Side-chain swaps in a minibinder against a clostridial peptidase C39-like protein

The target is a peptidase C39-like domain-containing protein from Clostridia, and the binder is a 65-residue minibinder.

Target sequence: MNESRGKDPATWDEVLLDVAEVYENYTLVSTNHLQEFISFNEPYIESVTGHYACAVSALLACGAYYNAVDYTDIAGDYMDIWDSTGTTVSSESGGITYGSTTIGNIGPGFVDFCAGKNVSVTQNTDYSPNYNFFTNCIDRGDIAVVHCGIISSDTGERAGHSMAAEGYATLRAYNSGNTVHTLMVFDGWGDTVRYLNFDFDSWTDISGATFNG

Starting binder: RRVYLILNTKEEMEEVLKELDKVRDGDKSSPFSEDDTFHVEILGSIPFTAEPDGLIRVLKKILSR

Here is the predicted structure of the unmutated complex.
Amino acid sequence: MNESRGKDPATWDEVLLDVAEVYENYTLVSTNHLQEFISFNEPYIESVTGHYACAVSALLACGAYYNAVDYTDIAGDYMDIWDSTGTTVSSESGGITYGSTTIGNIGPGFVDFCAGKNVSVTQNTDYSPNYNFFTNCIDRGDIAVVHCGIISSDTGERAGHSMAAEGYATLRAYNSGNTVHTLMVFDGWGDTVRYLNFDFDSWTDISGATFNG
Amino acid sequence: RRVYLILNTKEEMEEVLKELDKVRDGDKSSPFSEDDTFHVEILGSIPFTAEPDGLIRVLKKILSR
């Protein structure tokens, strides 16, 4: 399944909580996150490479985590991941080439990229993961990619997005007392962590790839 | 707090690494803190975002060769 164009932050704001919203409205039940995480965002990637695909951007962050990125030629690494995942052109707009990445290629494509850098990583892909698929990965010090589909409030069509998951936080809402399971992600659009509501009842699909490096 | 860095020379990278090591060591004379988020451009490559420990690892990799 291919990712969406990834340019509808308003649709995603319902399911991606900011730090302030979490701090004001929830108590923290349990959490863990990776140290040394590095992130990349769409405007910088577009301006230098002329390309963007959300899964490739998420995997670049994973590559940085396993020390497979050459920080003097990040654009070259971005395009290597584009190629190793078999990402194809989905559209072109404003001088930018947008790509689509098949979900099943995210995990294996990343392993191939890392092997080309002499970095040994294995992967596990799950097309219907539970929360522990991600939290177990984070707890052992490894990184993951989560892919989610939702119905866009603007178009009524499915929008998909892939994000690097660097942590998790299980929260309890003050107003209801309900437990909410979240993944701490860099969503590729901003430069701060956001809390992806894994329990959102209207996901069309969730999948993921966890790594072991 | 967000700190913006453009690093074009080995000397600049070495100075930033020195000040970040002070943060890890608890030396409060550093202009940086463990809560800082860094936006970094190295040698004209794609800018990236890192926390102190991540940036330390990047700079050590570059400066080691």

The site on the target takes in a loop from Gln35 to Phe40, a helix bearing Tyr44, Ile45 and Val48, much of the stretch from Ala64 to Ala75, and Asp191. Every structure and binding outcome here is computed, and none is measured.

Step 1. With E51N, affinity for the target will probably increase greatly. The starting binder, with Glu51 in a loop, cannot be placed reliably on the target. Asn51 hydrogen-bonds to the backbone of target Gln35 and Phe37, rests against Phe37 and pairs with it main chain to main chain. A short, neutral amide plausibly suits this exposed backbone better than an acid near target Glu36. This variant becomes the working design.

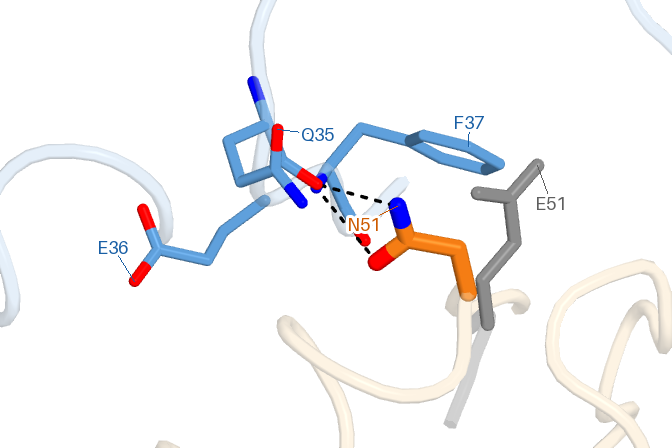
E51N beside target Gln35, Glu36 and Phe37, with the old side chain gray, the new one orange and target residues blue. The close-ups each come from a single predicted structure, whose polar contacts are dashed; the text follows the consensus of the predictions, so the two can differ.

Step 2. Should the binder carry I46V/F48Y, its predicted affinity falls sharply. In the working design, loop residue Ile46 nestles among target Tyr44, Ile45, Val48, Ile74 and Ala75, while Phe48 on the third strand meets target Ile38, Phe40 and Tyr71. The variant has no dependable placement and is dropped. Valine may underfill one greasy patch, or the hydroxyl may sit poorly in the other.

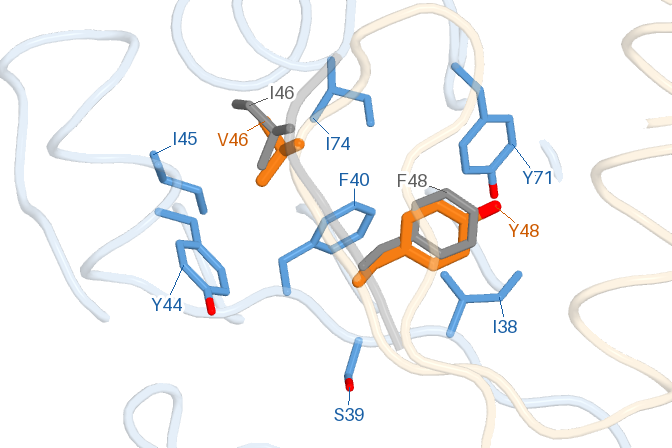
I46V/F48Y laid onto the earlier pose, near target Ile38, Phe40, Tyr44, Ile45, Tyr71 and Ile74.

Step 3. With I46M/G54Y, the modelled complex seems far more loosely bound. Flexible methionine replaces branched Ile46, and a large ring replaces Gly54, which sits in the binder's second helix and only grazes target Glu36, Phe37 and Ile38. No convincing arrangement emerges, so crowding at 54 is only a guess. Neither swap is kept.

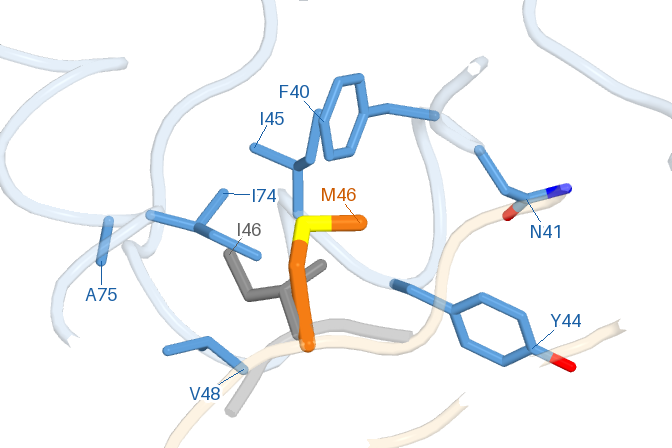
I46M laid onto the earlier pose, among target Tyr44, Ile45, Val48, Ile74 and Ala75.

Step 4. R2Y is predicted to be a strongly affinity-reducing change. Arg2, on the binder's first strand, forms a salt bridge with target Asp191. Tyr2 instead hydrogen-bonds to the backbone of target Glu36 and leans on Glu36 and Ile38. The binder shifts, and its His39 loses contact with Asp191. The charge pair likely helps set the orientation, and Arg2 stays.

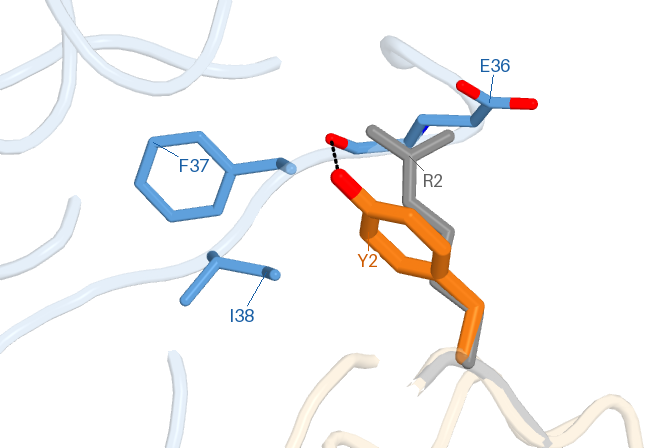
R2Y near target Glu36, Phe37 and Ile38, with the old binder laid onto the new pose.

Step 5. For H39Y/G54I, computed binding shows a large loss relative to the working design. His39, on the binder's second strand, lies against target Asp191 before the swaps, and afterward the binder's position is uncertain. Bulk at 54 is again a suspect, though the larger ring at 39 could also be responsible. Both are set aside.

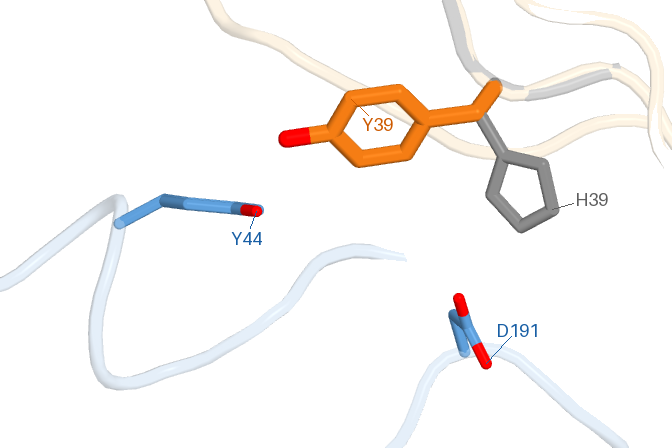
H39Y laid onto the earlier pose, beside target Tyr44 and Asp191.

Step 6. In the event of A50I/D53K, affinity will probably decrease. On the binder's third strand, Ile50 touches target Ile38 just as alanine does. In the second helix, Lys53 trades the aspartate's contact with target Glu36 for a hydrogen bond to Gln35. Binder Phe48 and Val58 both lose target Ile38, so the larger residue at 50 may displace its neighbours, despite some new contacts elsewhere. The working design is unchanged.

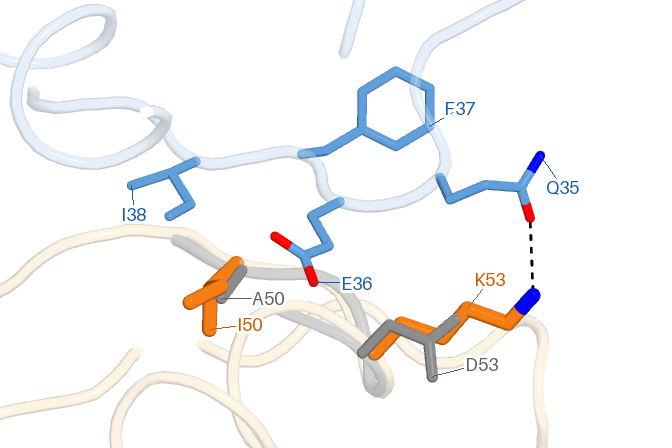
A50I/D53K with target Gln35, Glu36, Phe37 and Ile38.

Step 7. Should the binder carry D53L/G54A, its affinity is expected to rise. Leu53 keeps the contact with target Glu36 without setting one acid beside another, and Ala54 settles against target Glu36 and Ile38, which glycine hardly reaches. Both residues also favor a helix, so either could help. Binder His39 moves from target Asp191 to Tyr44 and binder Phe48 gains Ile74, while binder Ile46 and Ala50 let go of Tyr44 and Ile38, respectively. Both swaps join the working design.

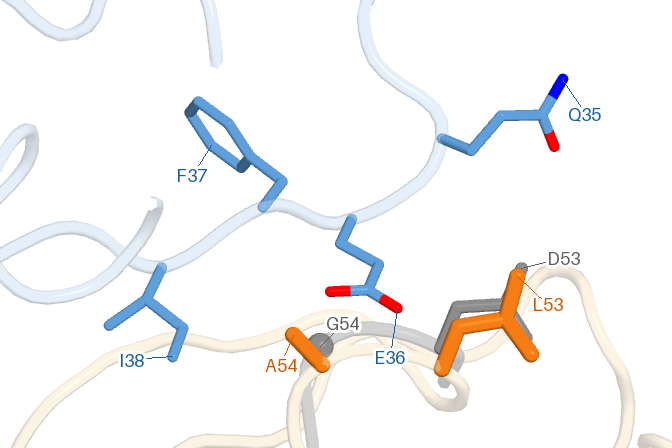
D53L/G54A with target Gln35, Glu36, Phe37 and Ile38.

Step 8. With S45N/I62V, the predicted complex seems more tightly bound. Binder loop residue Ser45 hydrogen-bonds to the backbone of target Tyr71. Asn45 bonds to that of Thr72 instead, and both lie against Thr72. In the second helix, Val62 rests on target Tyr71, which Ile62 only brushes, perhaps because the smaller residue lets the helix sit closer. Binder Phe48 loses target Ile74. The pair is carried forward, with the credit unresolved.

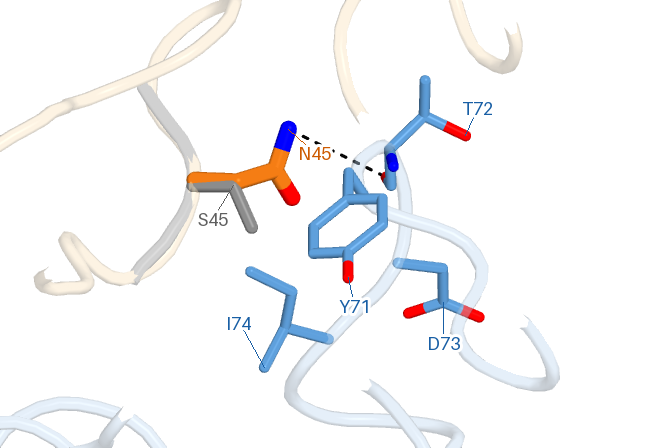
S45N with target Tyr71, Thr72, Asp73 and Ile74.

Step 9. N45Q/L53Y is modelled as a roughly affinity-neutral change. The longer Gln45 hydrogen-bonds to the backbone of target Asp73 and Ile74 as well as Thr72, and Tyr53 touches target Gln35 in addition to Glu36. The added contacts bring no clear benefit, possibly because ordering longer side chains has a cost. Asn45 and Leu53 remain.

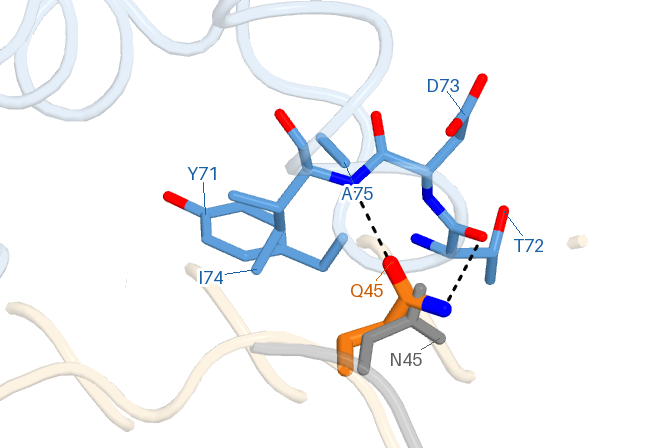
N45Q beside the target stretch from Tyr71 to Ala75.

Step 10. For F48Y/N51Q, the predicted result is a large loss in binding against the working design. Tyr48 keeps the phenylalanine's partners and adds target Ile74. Gln51 still bonds to the backbone of target Phe37, but loses the Gln35 bond and the close fit against Glu36 and Phe37. Binder Arg57 also loses its hydrogen bond to target Asn67, and binder Val62 leaves Tyr71. The longer amide may overshoot, or burying the hydroxyl may be costly. Neither swap is adopted.

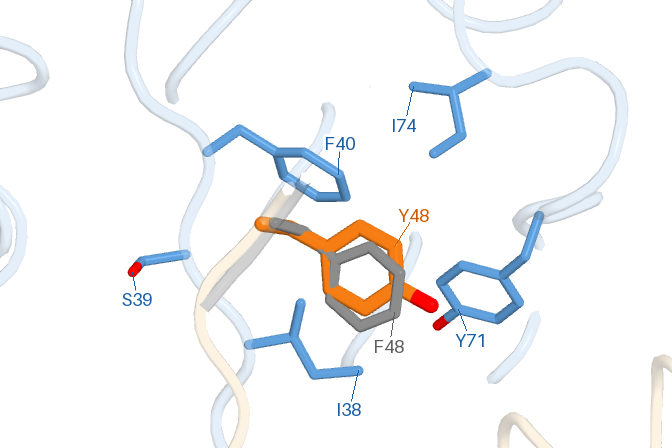
F48Y with target Ile38, Ser39, Phe40, Tyr71 and Ile74.

Step 11. Given N51M/A54K, affinity will probably drop steeply. The variant finds no trustworthy position and is discarded. Methionine cannot reproduce the side-chain hydrogen bonds of binder Asn51, and lysine may be too long for the space that Ala54 occupies against target Glu36 and Ile38.

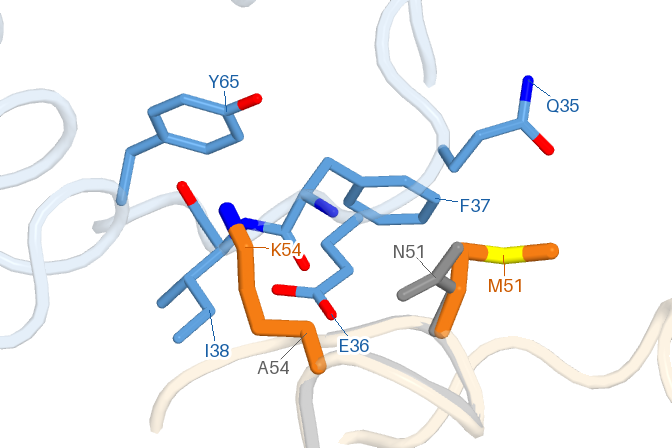
N51M/A54K laid onto the earlier pose, near target Gln35 to Ile38 and Tyr65.

Step 12. Should the binder carry T49P/L53K, its computed affinity falls a long way. On the third strand, Pro49 retains a main-chain hydrogen bond with target Ser39 and adds contact with Ser39 and Asp191. Lys53 touches target Glu36 as leucine does. These contacts do not explain the loss, although proline lacks a backbone NH and may strain the strand. Thr49 and Leu53 stay.

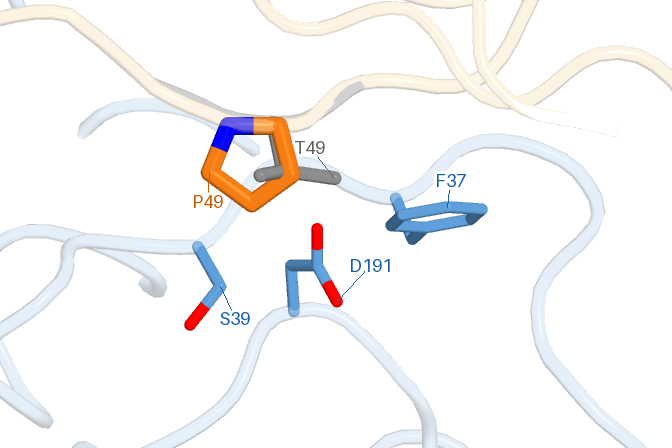
T49P with target Phe37, Ser39 and Asp191.

Step 13. With I46F/K61N, the modelled complex seems much more loosely bound. Phe46 touches only target Tyr44, giving up the isoleucine's seat among Ile45, Val48, Ile74 and Ala75. In the second helix, Lys61 hydrogen-bonds to the backbone of target Asn67 and Val69, whereas Asn61 makes no lasting contact. The binder shifts, perhaps because the ring is too large, the amide too short, or both. The pair is dropped.

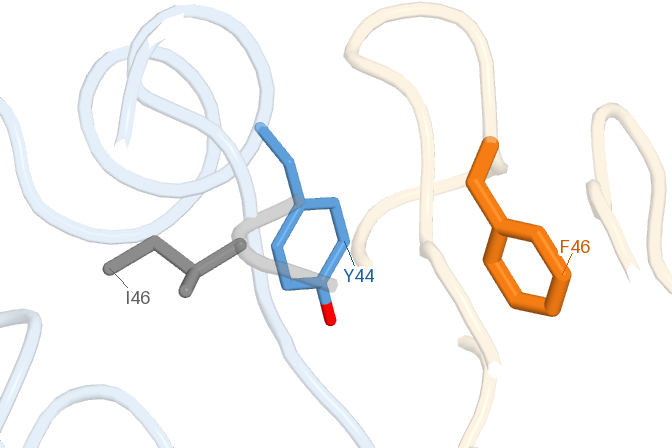
I46F beside target Tyr44, with the old binder laid onto the new pose.

Step 14. N45V/A54R is expected to be a severely affinity-reducing change. Valine has no polar side chain to replace the bond from binder Asn45 to target Thr72. Arginine at 54 might seem a match for target Glu36, but probably lacks room. The variant cannot be positioned with confidence and is not kept.

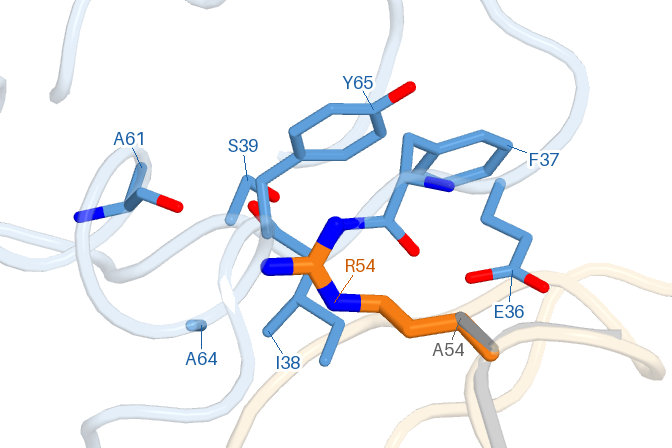
A54R laid onto the earlier pose, near target Glu36 to Ser39, Ala64 and Tyr65.

Step 15. For N51R/A54R, predicted binding falls far below that of the working design. Asn51 and Ala54 both fit closely against the target loop around Glu36, and with arginines in their place no reliable complex appears. Size and hydrogen-bond geometry seem to matter more here than opposite charge. The working design stands.

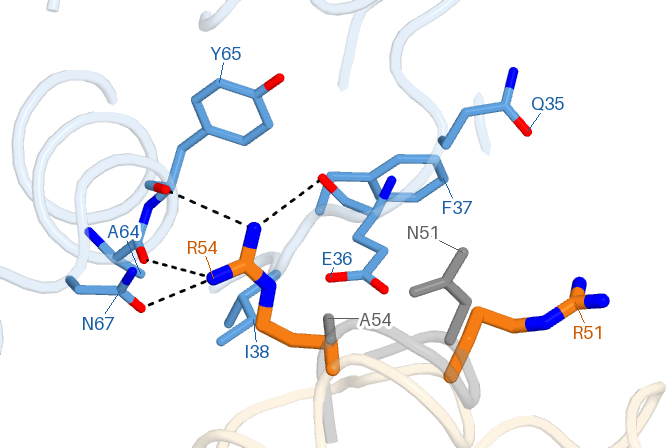
N51R/A54R with target Gln35 to Ile38, Ala64, Tyr65 and Asn67.

The best design in the series is the one from step 8. It carries S45N/E51N/D53L/G54A/I62V, has a confidently modelled interface and is predicted to bind far better than the start.

Final binder: RRVYLILNTKEEMEEVLKELDKVRDGDKSSPFSEDDTFHVEILGNIPFTANPLALIRVLKKVLSR

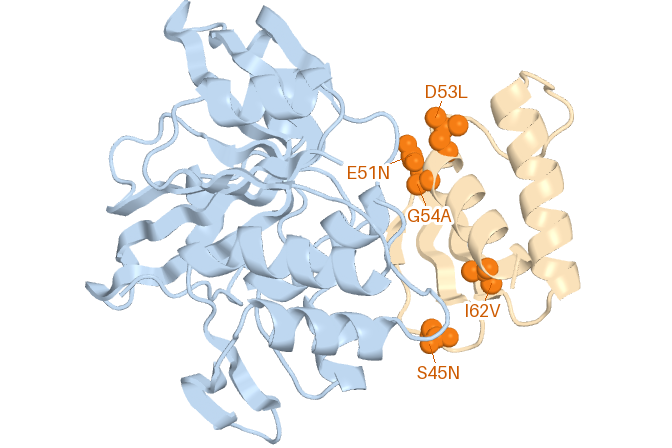
The whole final complex, with the target pale blue, the binder pale orange and side chains that differ from the start as orange spheres.

Against this target, the predictions favor a binder that hydrogen-bonds to exposed loop backbone. The clearest case is a short, neutral amide at binder position 51, facing target Gln35 and Phe37. Binder Thr49 pairs with the main chain of target Ser39, Asn or Gln at 45 reaches target Thr72, and the binder's long Arg57 and Lys61 reach backbone between target Ala64 and Val69. Arginine is favored at 2, opposite target Asp191. Binder Arg57 and Arg65 also form salt bridges, with target Glu36 and Asp70, though neither is varied here.

For nonpolar contact, the predictions favor Ile46 against target Ile45, Val48, Ile74 and Ala75, Phe48 against target Ile38, Phe40 and Tyr71, and valines at 58 and 62 on Tyr71. They prefer an uncharged Leu or Tyr at 53 and a small alanine at 54. They disfavor glutamate at 51 and tyrosine at 2. On the weaker evidence of paired swaps, they also argue against other replacements for Asn51, anything larger than alanine at 54, reshaping Ile46, a hydroxyl at 48, proline at 49, lysine at 53 and shortening Lys61.